Single replacements in a minibinder against an ANTAR domain-containing protein

The target was an ANTAR domain-containing protein from Actinomycetospora.

Target sequence: MDDDTTWEMDSTGPTDTGDDGRGRDLSRDPLELACEDINFAHSMARDAHRLRDRVLDVLVDLSLGWDRTAARLERTAAIVGPGAAQERLRAAADRALAHRGDARWRWRRLAAVAIGERPPPGP

Starting minibinder: DFLKFLKSFSSLSDFSSSPFQKKFIERLLEIFEEEKKEIKNKAKTPEQREKAYKELKEFFKEVVKGP

The predicted pose of the binder on its target:
């Protein structure tokens, strides 16, 4: 059961408190420390590309979900015929399409960072 | 805190009432926790861990950033 509405993940998060408190080991060879930093940075760059691709996939799934929701609402609106119910269903479909547009905008912005050429102008 | 961070972006005003937005946040949280675990396993110093954690947070900030 996950009902915590005040969820904290910054420096006070439970997974973050267990391994701090050690300063730099002053006996370490400075060249070895530099090499370790470079190797870690290289690993982080590879991880960043993979992370970006995972999040792009999530955004695609989100966009598709909103698209299917909007399509279903429009079909139902057509079935109920003219009236207040149809107006409400079409308004809900428009909101679903706005959410799809937001997901697509986030996808494009994130994809543009990876290509590095042209950031999208915004939604 | 990460969920609180995501909720601070008011451009997602239907955020808590939308099942698709809730599912999106849950999936982002799963990815974030997995990446935190990988950083903890790979980082050899607290300085590396803190730097990588900051970069991870900045990445997700860009994902949820409004216009």
């Amino acid at each position: 059961m996950d009902d915590d509405t005040t969820w904290e993940m910054d420096s006070t998060g439970p997974t973050d408190t267990g391994d701090d408190g050690r300063g730099r080991d002053l006996s370490r060879d400075p060249l070895e420390l530099a090499c370790e930093d470079i190797n870690f940075a290289h690993s982080m760059a590879r991880d960043a590309h993979r992370l970006r691709d995972r999040v792009l996939d999530v955004l695609v799934d989100l966009s598709l979900g909103w698209d299917r929701t909007a399509a279903r609402l429009e079909r139902t609106a057509a079935i109920v015929g003219p009236g207040a119910a149809q107006e409400r269903l079409r308004a809900a479909a428009d909101r679903a399409l706005a959410h799809r547009g937001d997901a697509r905008w986030r996808w494009r912005r994130l994809a543009a960072v990876a290509i590095g050429e042209r950031p999208p102008p915004g939604p | 805190d990460f969920l609180k961070f995501l909720k601070s972006f008011s451009s997602l005003s239907d955020f808590s009432s939308s099942p698709f937005q809730k599912k999106f946040i849950e999936r982002l949280l799963e990815i974030f926790e997995e990446e935190k675990k990988e950083i903890k396993n790979k980082a050899k110093t607290p300085e590396q861990r803190e730097k990588a954690y900051k970069e991870l947070k900045e990445f997700f900030k860009e994902v949820v950033k409004g216009p």

All structures and outcomes here reflect how a computational model saw the interface, and none was measured in a lab.

The first step was Lys65Trp, in the binder's C-terminal loop, where the lysine made a backbone hydrogen bond with the target's Arg106. The variant was predicted to bind far worse than the starting design, which remained the reference, meaning the best design so far. Trp65 only grazed Arg106. The binder's Pro67 picked up the target's Arg109, while its Phe2 lost the target's Trp7. A bulky indole may have kept the loop from placing its backbone against Arg106.

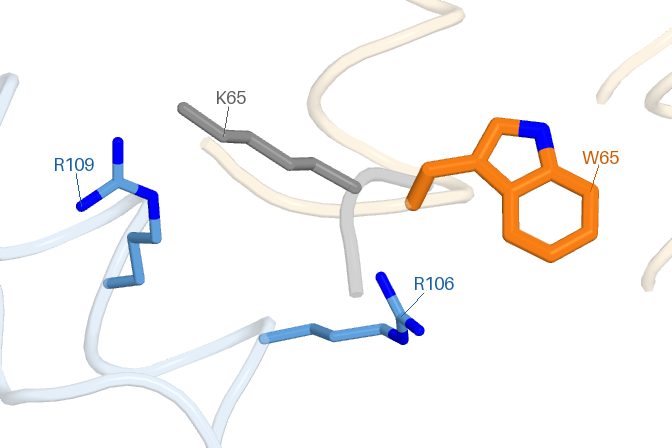
Lys65Trp beside the target's Arg106 and Arg109, with the old side chain in gray, the new one in orange and target residues in blue. These views use one predicted model apiece and draw its polar contacts as dashes; the text counts only contacts that most of the models share.

Step 2 was Arg27Tyr, in the binder's second helix. The arginine lay against the target's Val58 and formed a salt bridge with its Asp61. Predicted affinity was far lower, and the replacement was dropped. The model could not place this variant with confidence, so there were no reliable new contacts to read. Tyrosine has neither the charge nor the flexibility of arginine, and either loss could have mattered.

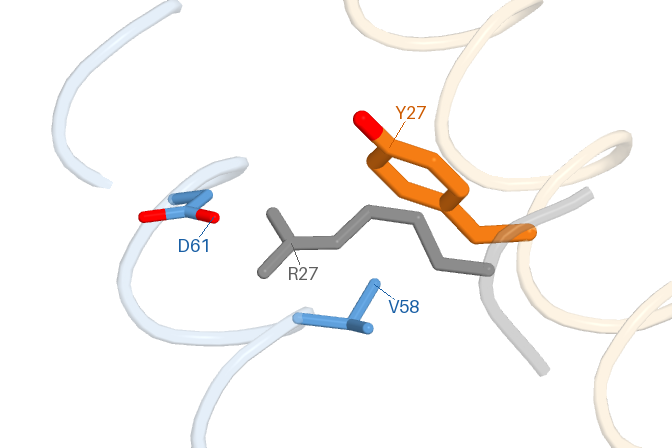
Arg27Tyr with the target's Val58 and Asp61.

Step 3, Phe59Ile, changed a residue of the binder's third helix that rested on the target's Leu51, Arg52, Val55 and Leu110. This made a poorer predicted binder and was not kept. Ile59 touched Ala48, Leu51 and Arg52 but no longer reached Val55 or Leu110, and the binder shifted. Its Phe32 took over from Phe60 against the target's Leu51, its Glu35 paired with the target's Arg50, and its Phe2 left Trp7. The shorter, branched side chain probably could not span the hydrophobic patch that the ring had covered.

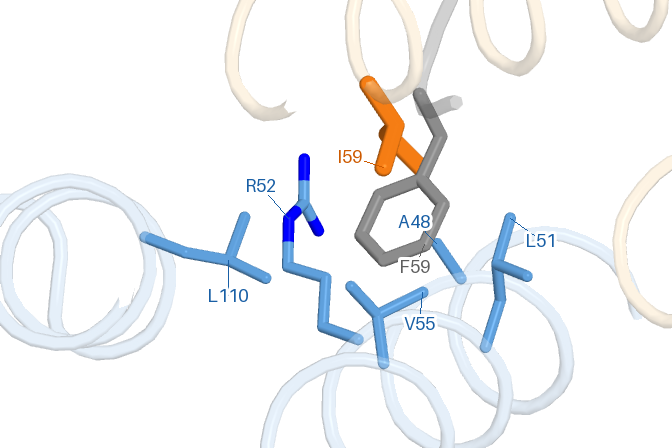
Phe59Ile among the target's Ala48, Leu51, Arg52, Val55 and Leu110.

In step 4, Glu35Ile replaced a second-helix glutamate that leaned on the target's Leu51. It was predicted to impair binding severely, so the reference stood. No trustworthy binding arrangement emerged, leaving the cause uncertain. Isoleucine might look like a natural partner for leucine, but this part of the target also carries Asp47, Arg50 and Arg54. Glutamate may have suited it by offering a nonpolar stem with a charged tip.

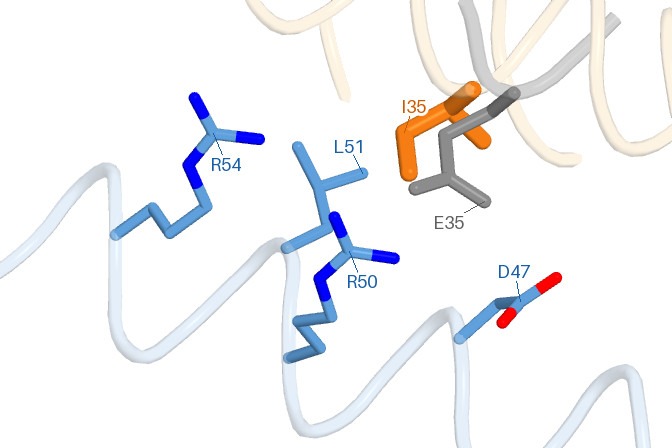
Glu35Ile near the target's Asp47, Arg50, Leu51 and Arg54.

Step 5 was Glu47Asp, at a position in the binder's third helix with no consistent target contact. Predicted affinity was about the same, and the glutamate stayed. Aspartate found no partner either, so shortening the side chain while keeping its charge seemed to matter little.

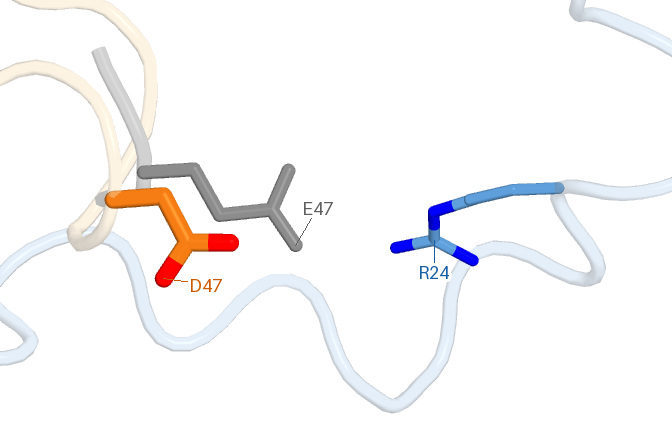
Glu47Asp and the target's Arg24.

Step 6 tried Asp14Pro in the loop after the binder's first helix, where the aspartate just brushed the target's His99. The variant was predicted to bind about as well as the reference and was set aside. Pro14 settled against His99, and the binder's Glu35 gained a salt bridge with the target's Arg50. These added contacts brought no clear predicted benefit.

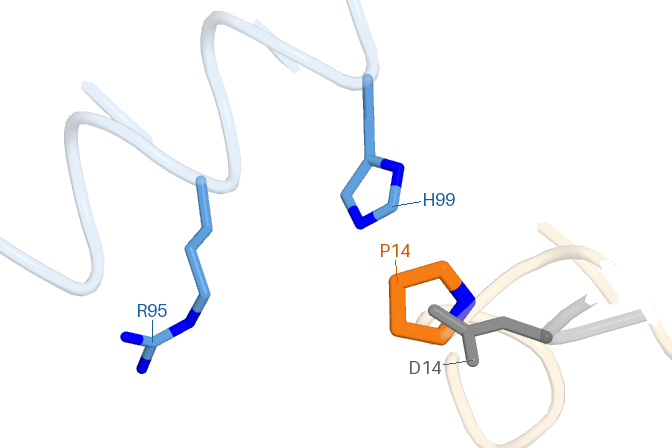
Asp14Pro with the target's Arg95 and His99.

Step 7, Glu38Lys, reversed a charge in the binder's second helix, at a residue that had no lasting contact with the target. It was predicted to improve binding, and the variant became the reference. Lys38 made only glancing contact with the target's Asp47, too little to explain the result alone. Putting a positive charge in place of a negative one near that aspartate may have eased repulsion, even without a salt bridge.

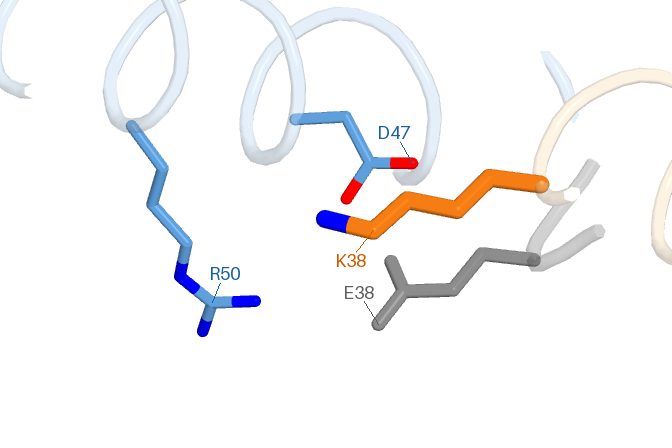
Glu38Lys near the target's Asp47 and Arg50.

Step 8 introduced Phe20Pro on top of Lys38. The phenylalanine sat at the beginning of the binder's second helix, against the target's Gly65 and Trp66. Predicted affinity was higher, and this design took over as the reference. Pro20 touched the same target residues, while a salt bridge present in the previous reference, from the binder's Glu62 to the target's Arg109, disappeared. The contacts therefore did not account for the gain. Proline often fits the first turn of a helix, and its compact ring may also have suited the shallow surface over a glycine.

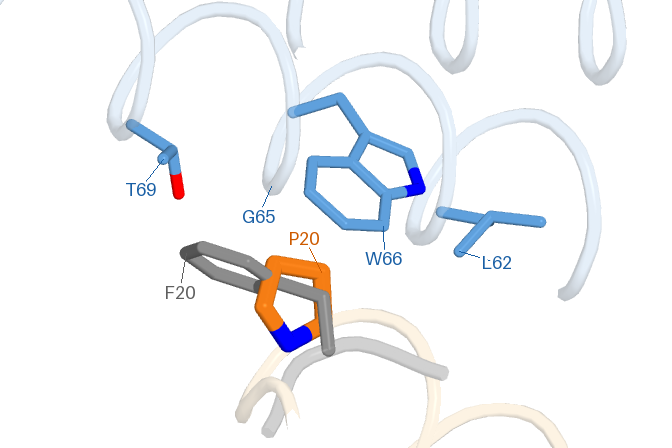
Phe20Pro with the target's Leu62, Gly65, Trp66 and Thr69.

Step 9 returned to Asp14Pro, now in the design carrying Lys38 and Pro20, where the loop aspartate had no regular target partner. Predicted binding was essentially unchanged, and the reference was retained. This time the proline made no steady contact either, and the binder's Lys42 lost its packing against the target's Met44. In both backgrounds, position 14 appeared to contribute little.

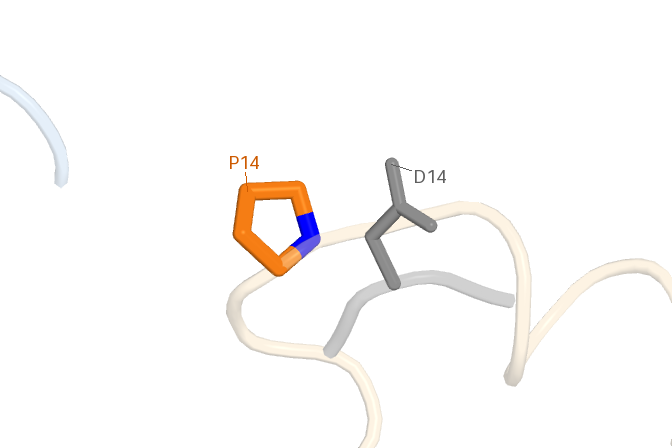
Asp14Pro, with no target residue near enough to be drawn.

Step 10 was Val64Leu, at the end of the binder's third helix, where the valine made a backbone hydrogen bond with the target's Arg106. The result was a comparable predicted binder and was not adopted. Leu64 kept that bond, and the binder's Glu62 regained its salt bridge with the target's Arg109. A main-chain contact could plausibly survive such a modest side-chain swap.

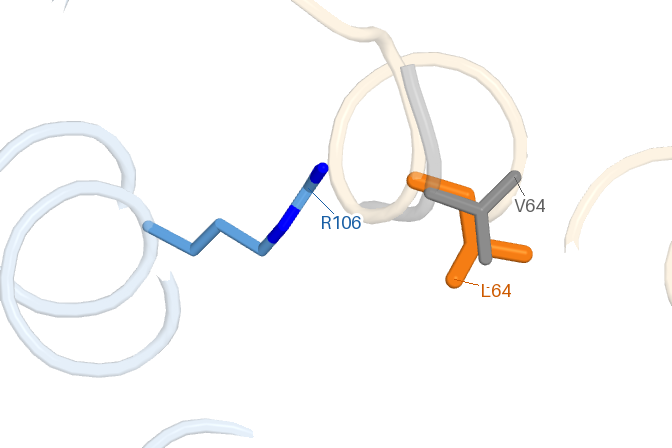
Val64Leu beside the target's Arg106.

Step 11, Ile31Leu, altered a second-helix residue that lay along the target's Arg54. Predicted affinity hardly moved, so isoleucine stayed. The binder shifted, and Leu31 reached the target's Leu51 and Val55 as well as Arg54. Either aliphatic shape seemed adequate here, and touching more residues was no advantage in itself.

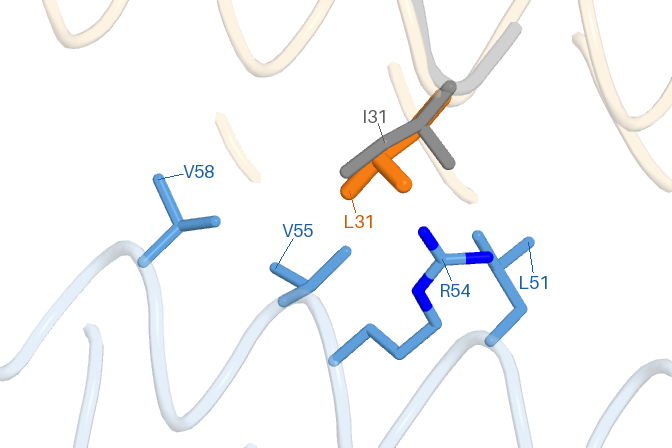
Ile31Leu among the target's Leu51, Arg54, Val55 and Val58.

In step 12, Asn41Lys added a positive charge late in the binder's second helix, where the asparagine had no stable contact with the target. It was predicted neither to improve nor to impair binding, and was left out. Lys41 also stayed clear of the target. Unlike Lys38, it had no target acid close by, which may explain the difference.

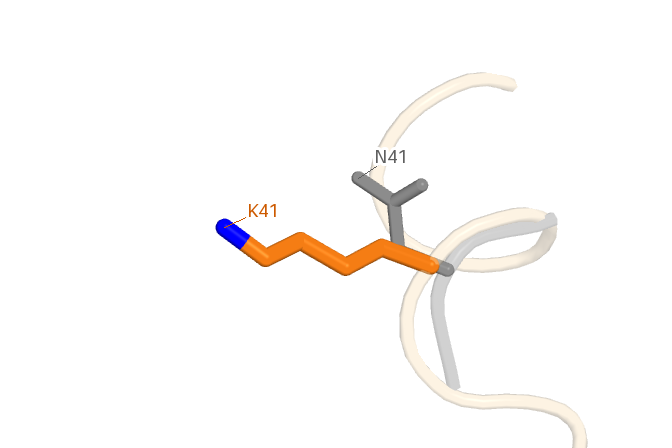
Asn41Lys, with no target residue within drawing range.

Step 13 was Lys65Arg. In the current reference, this loop lysine made backbone hydrogen bonds with both Arg106 and Arg109 of the target. The variant was predicted to bind similarly, and lysine was retained. Arg65 preserved both bonds despite a shift in the binder's position, though it brought its own positive charge close to Arg109. Taken with the tryptophan result, this suggested that a long, flexible, polar side chain let the backbone sit properly where a bulky aromatic one did not.

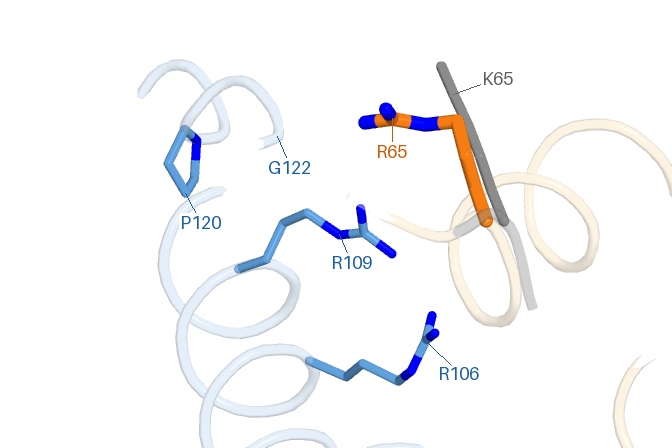
Lys65Arg with the target's Arg106, Arg109, Pro120 and Gly122.

Step 14, Phe15Asn, replaced an aromatic residue in the binder's first loop that only skimmed the target's Trp66. Predicted affinity stayed about level, and the replacement was not taken forward. Asn15 had no persistent target contact, so the ring had probably been adding little to the interface.

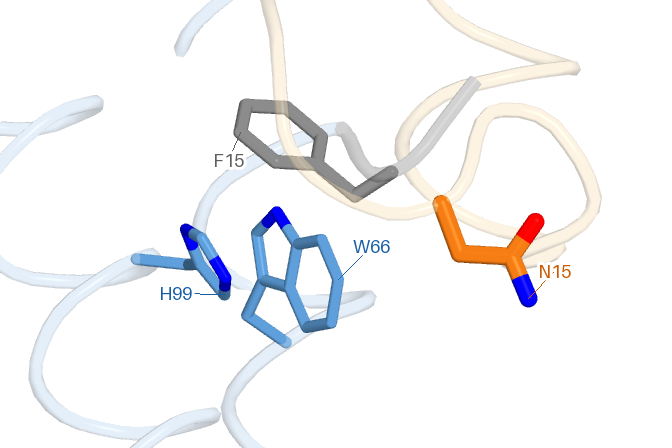
Phe15Asn near the target's Trp66 and His99.

Step 15 tested Pro46Met at the start of the binder's third helix, where the proline did not consistently touch the target. The variant was an equivalent predicted binder, leaving the reference in place. Methionine made no steady contact despite its longer reach, presumably because it had no hydrophobic surface to settle on.

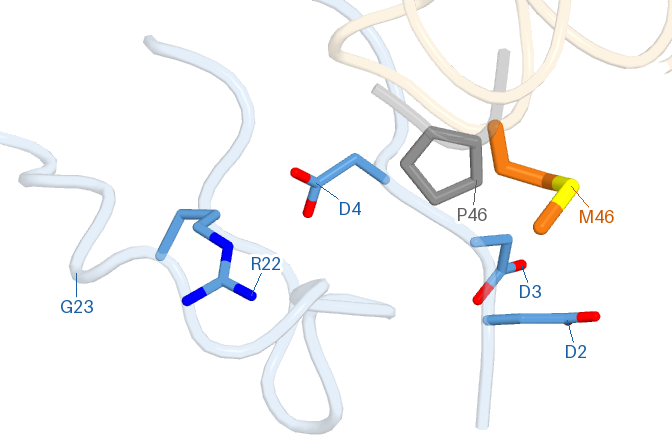
Pro46Met with the target's Asp2, Asp3, Asp4, Arg22 and Gly23.

Step 16 was Lys4Arg, in the binder's first helix, at another residue without a regular target partner. Predicted binding showed no real change, and the lysine stayed. Arg4 likewise formed no lasting contact, as might be expected from exchanging one basic residue for another outside the interface.

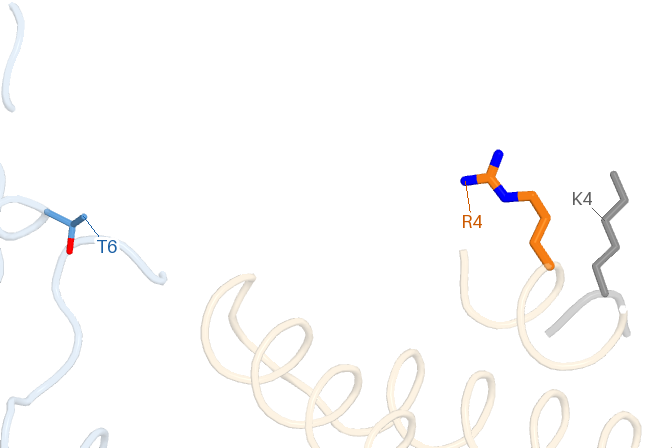
Lys4Arg and the target's Thr6.

Step 17, Pro46Asn, revisited the binder's third-helix proline, which still had no steady contact with the target. This variant was predicted to bind much like the reference and was not kept. Asn46 did not engage the target either. With proline, methionine and asparagine all faring alike, the position looked permissive.

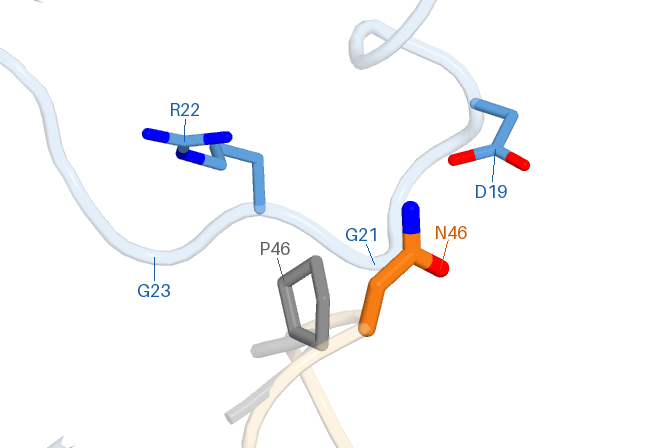
Pro46Asn near the target's Asp19, Gly21, Arg22 and Gly23.

The best design overall was the one from step 8, carrying Glu38Lys + Phe20Pro, and it was predicted to bind far better than the starting design. Its interface was modelled with confidence.

Final minibinder: DFLKFLKSFSSLSDFSSSPPQKKFIERLLEIFEEEKKKIKNKAKTPEQREKAYKELKEFFKEVVKGP

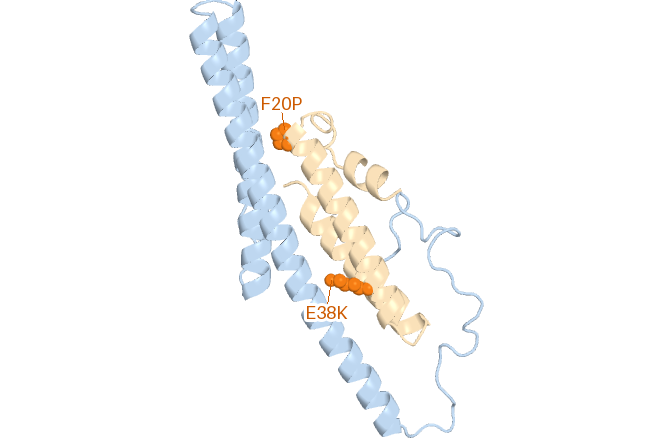
The whole final complex, with the target in pale blue, the binder in pale orange and the side chains that differ from the start as orange spheres.

For this target, the predictions favored hydrophobic coverage of the helical face running through Leu51, Val55, Val58, Leu59 and Leu62. The binder supplied it with Phe24, Leu28, Phe59, Phe60 and Val63. Of these only Phe59 was varied, and its ring, which also reached the target's Leu110, fared better than isoleucine. Beside this core, binder position 31 accepted isoleucine or leucine. At the target's Gly65 and Trp66, proline was preferred to phenylalanine at binder position 20, with Ser18 alongside.

Around that face, the predictions favored long, charged side chains. The binder's Arg27 and Glu35 lay on the target's Val58 and Leu51, and both ended up near like charges, so their value could not simply be put down to salt bridges. Near the target's Asp47, lysine was preferred to glutamate at binder position 38. Untested contacts included the salt bridges from the binder's Lys42 to Asp47 and Glu34 to Arg54, the hydrogen bond from its Gln48 to Asp37, and the packing of its Lys42, Ala43 and Gln48 on Phe40.

Binder residues 62 to 65 held the target's Arg106 and Arg109 through backbone hydrogen bonds, tolerating valine or leucine at 64 and lysine or arginine at 65, while Pro67 rested on the target's Trp105 and C-terminus. The replacements tried at binder positions 4, 14, 15, 41, 46 and 47 made little predicted difference. The choices the predictions argued against were tryptophan at 65, tyrosine at 27, isoleucine at 35 and, less severely, isoleucine at 59.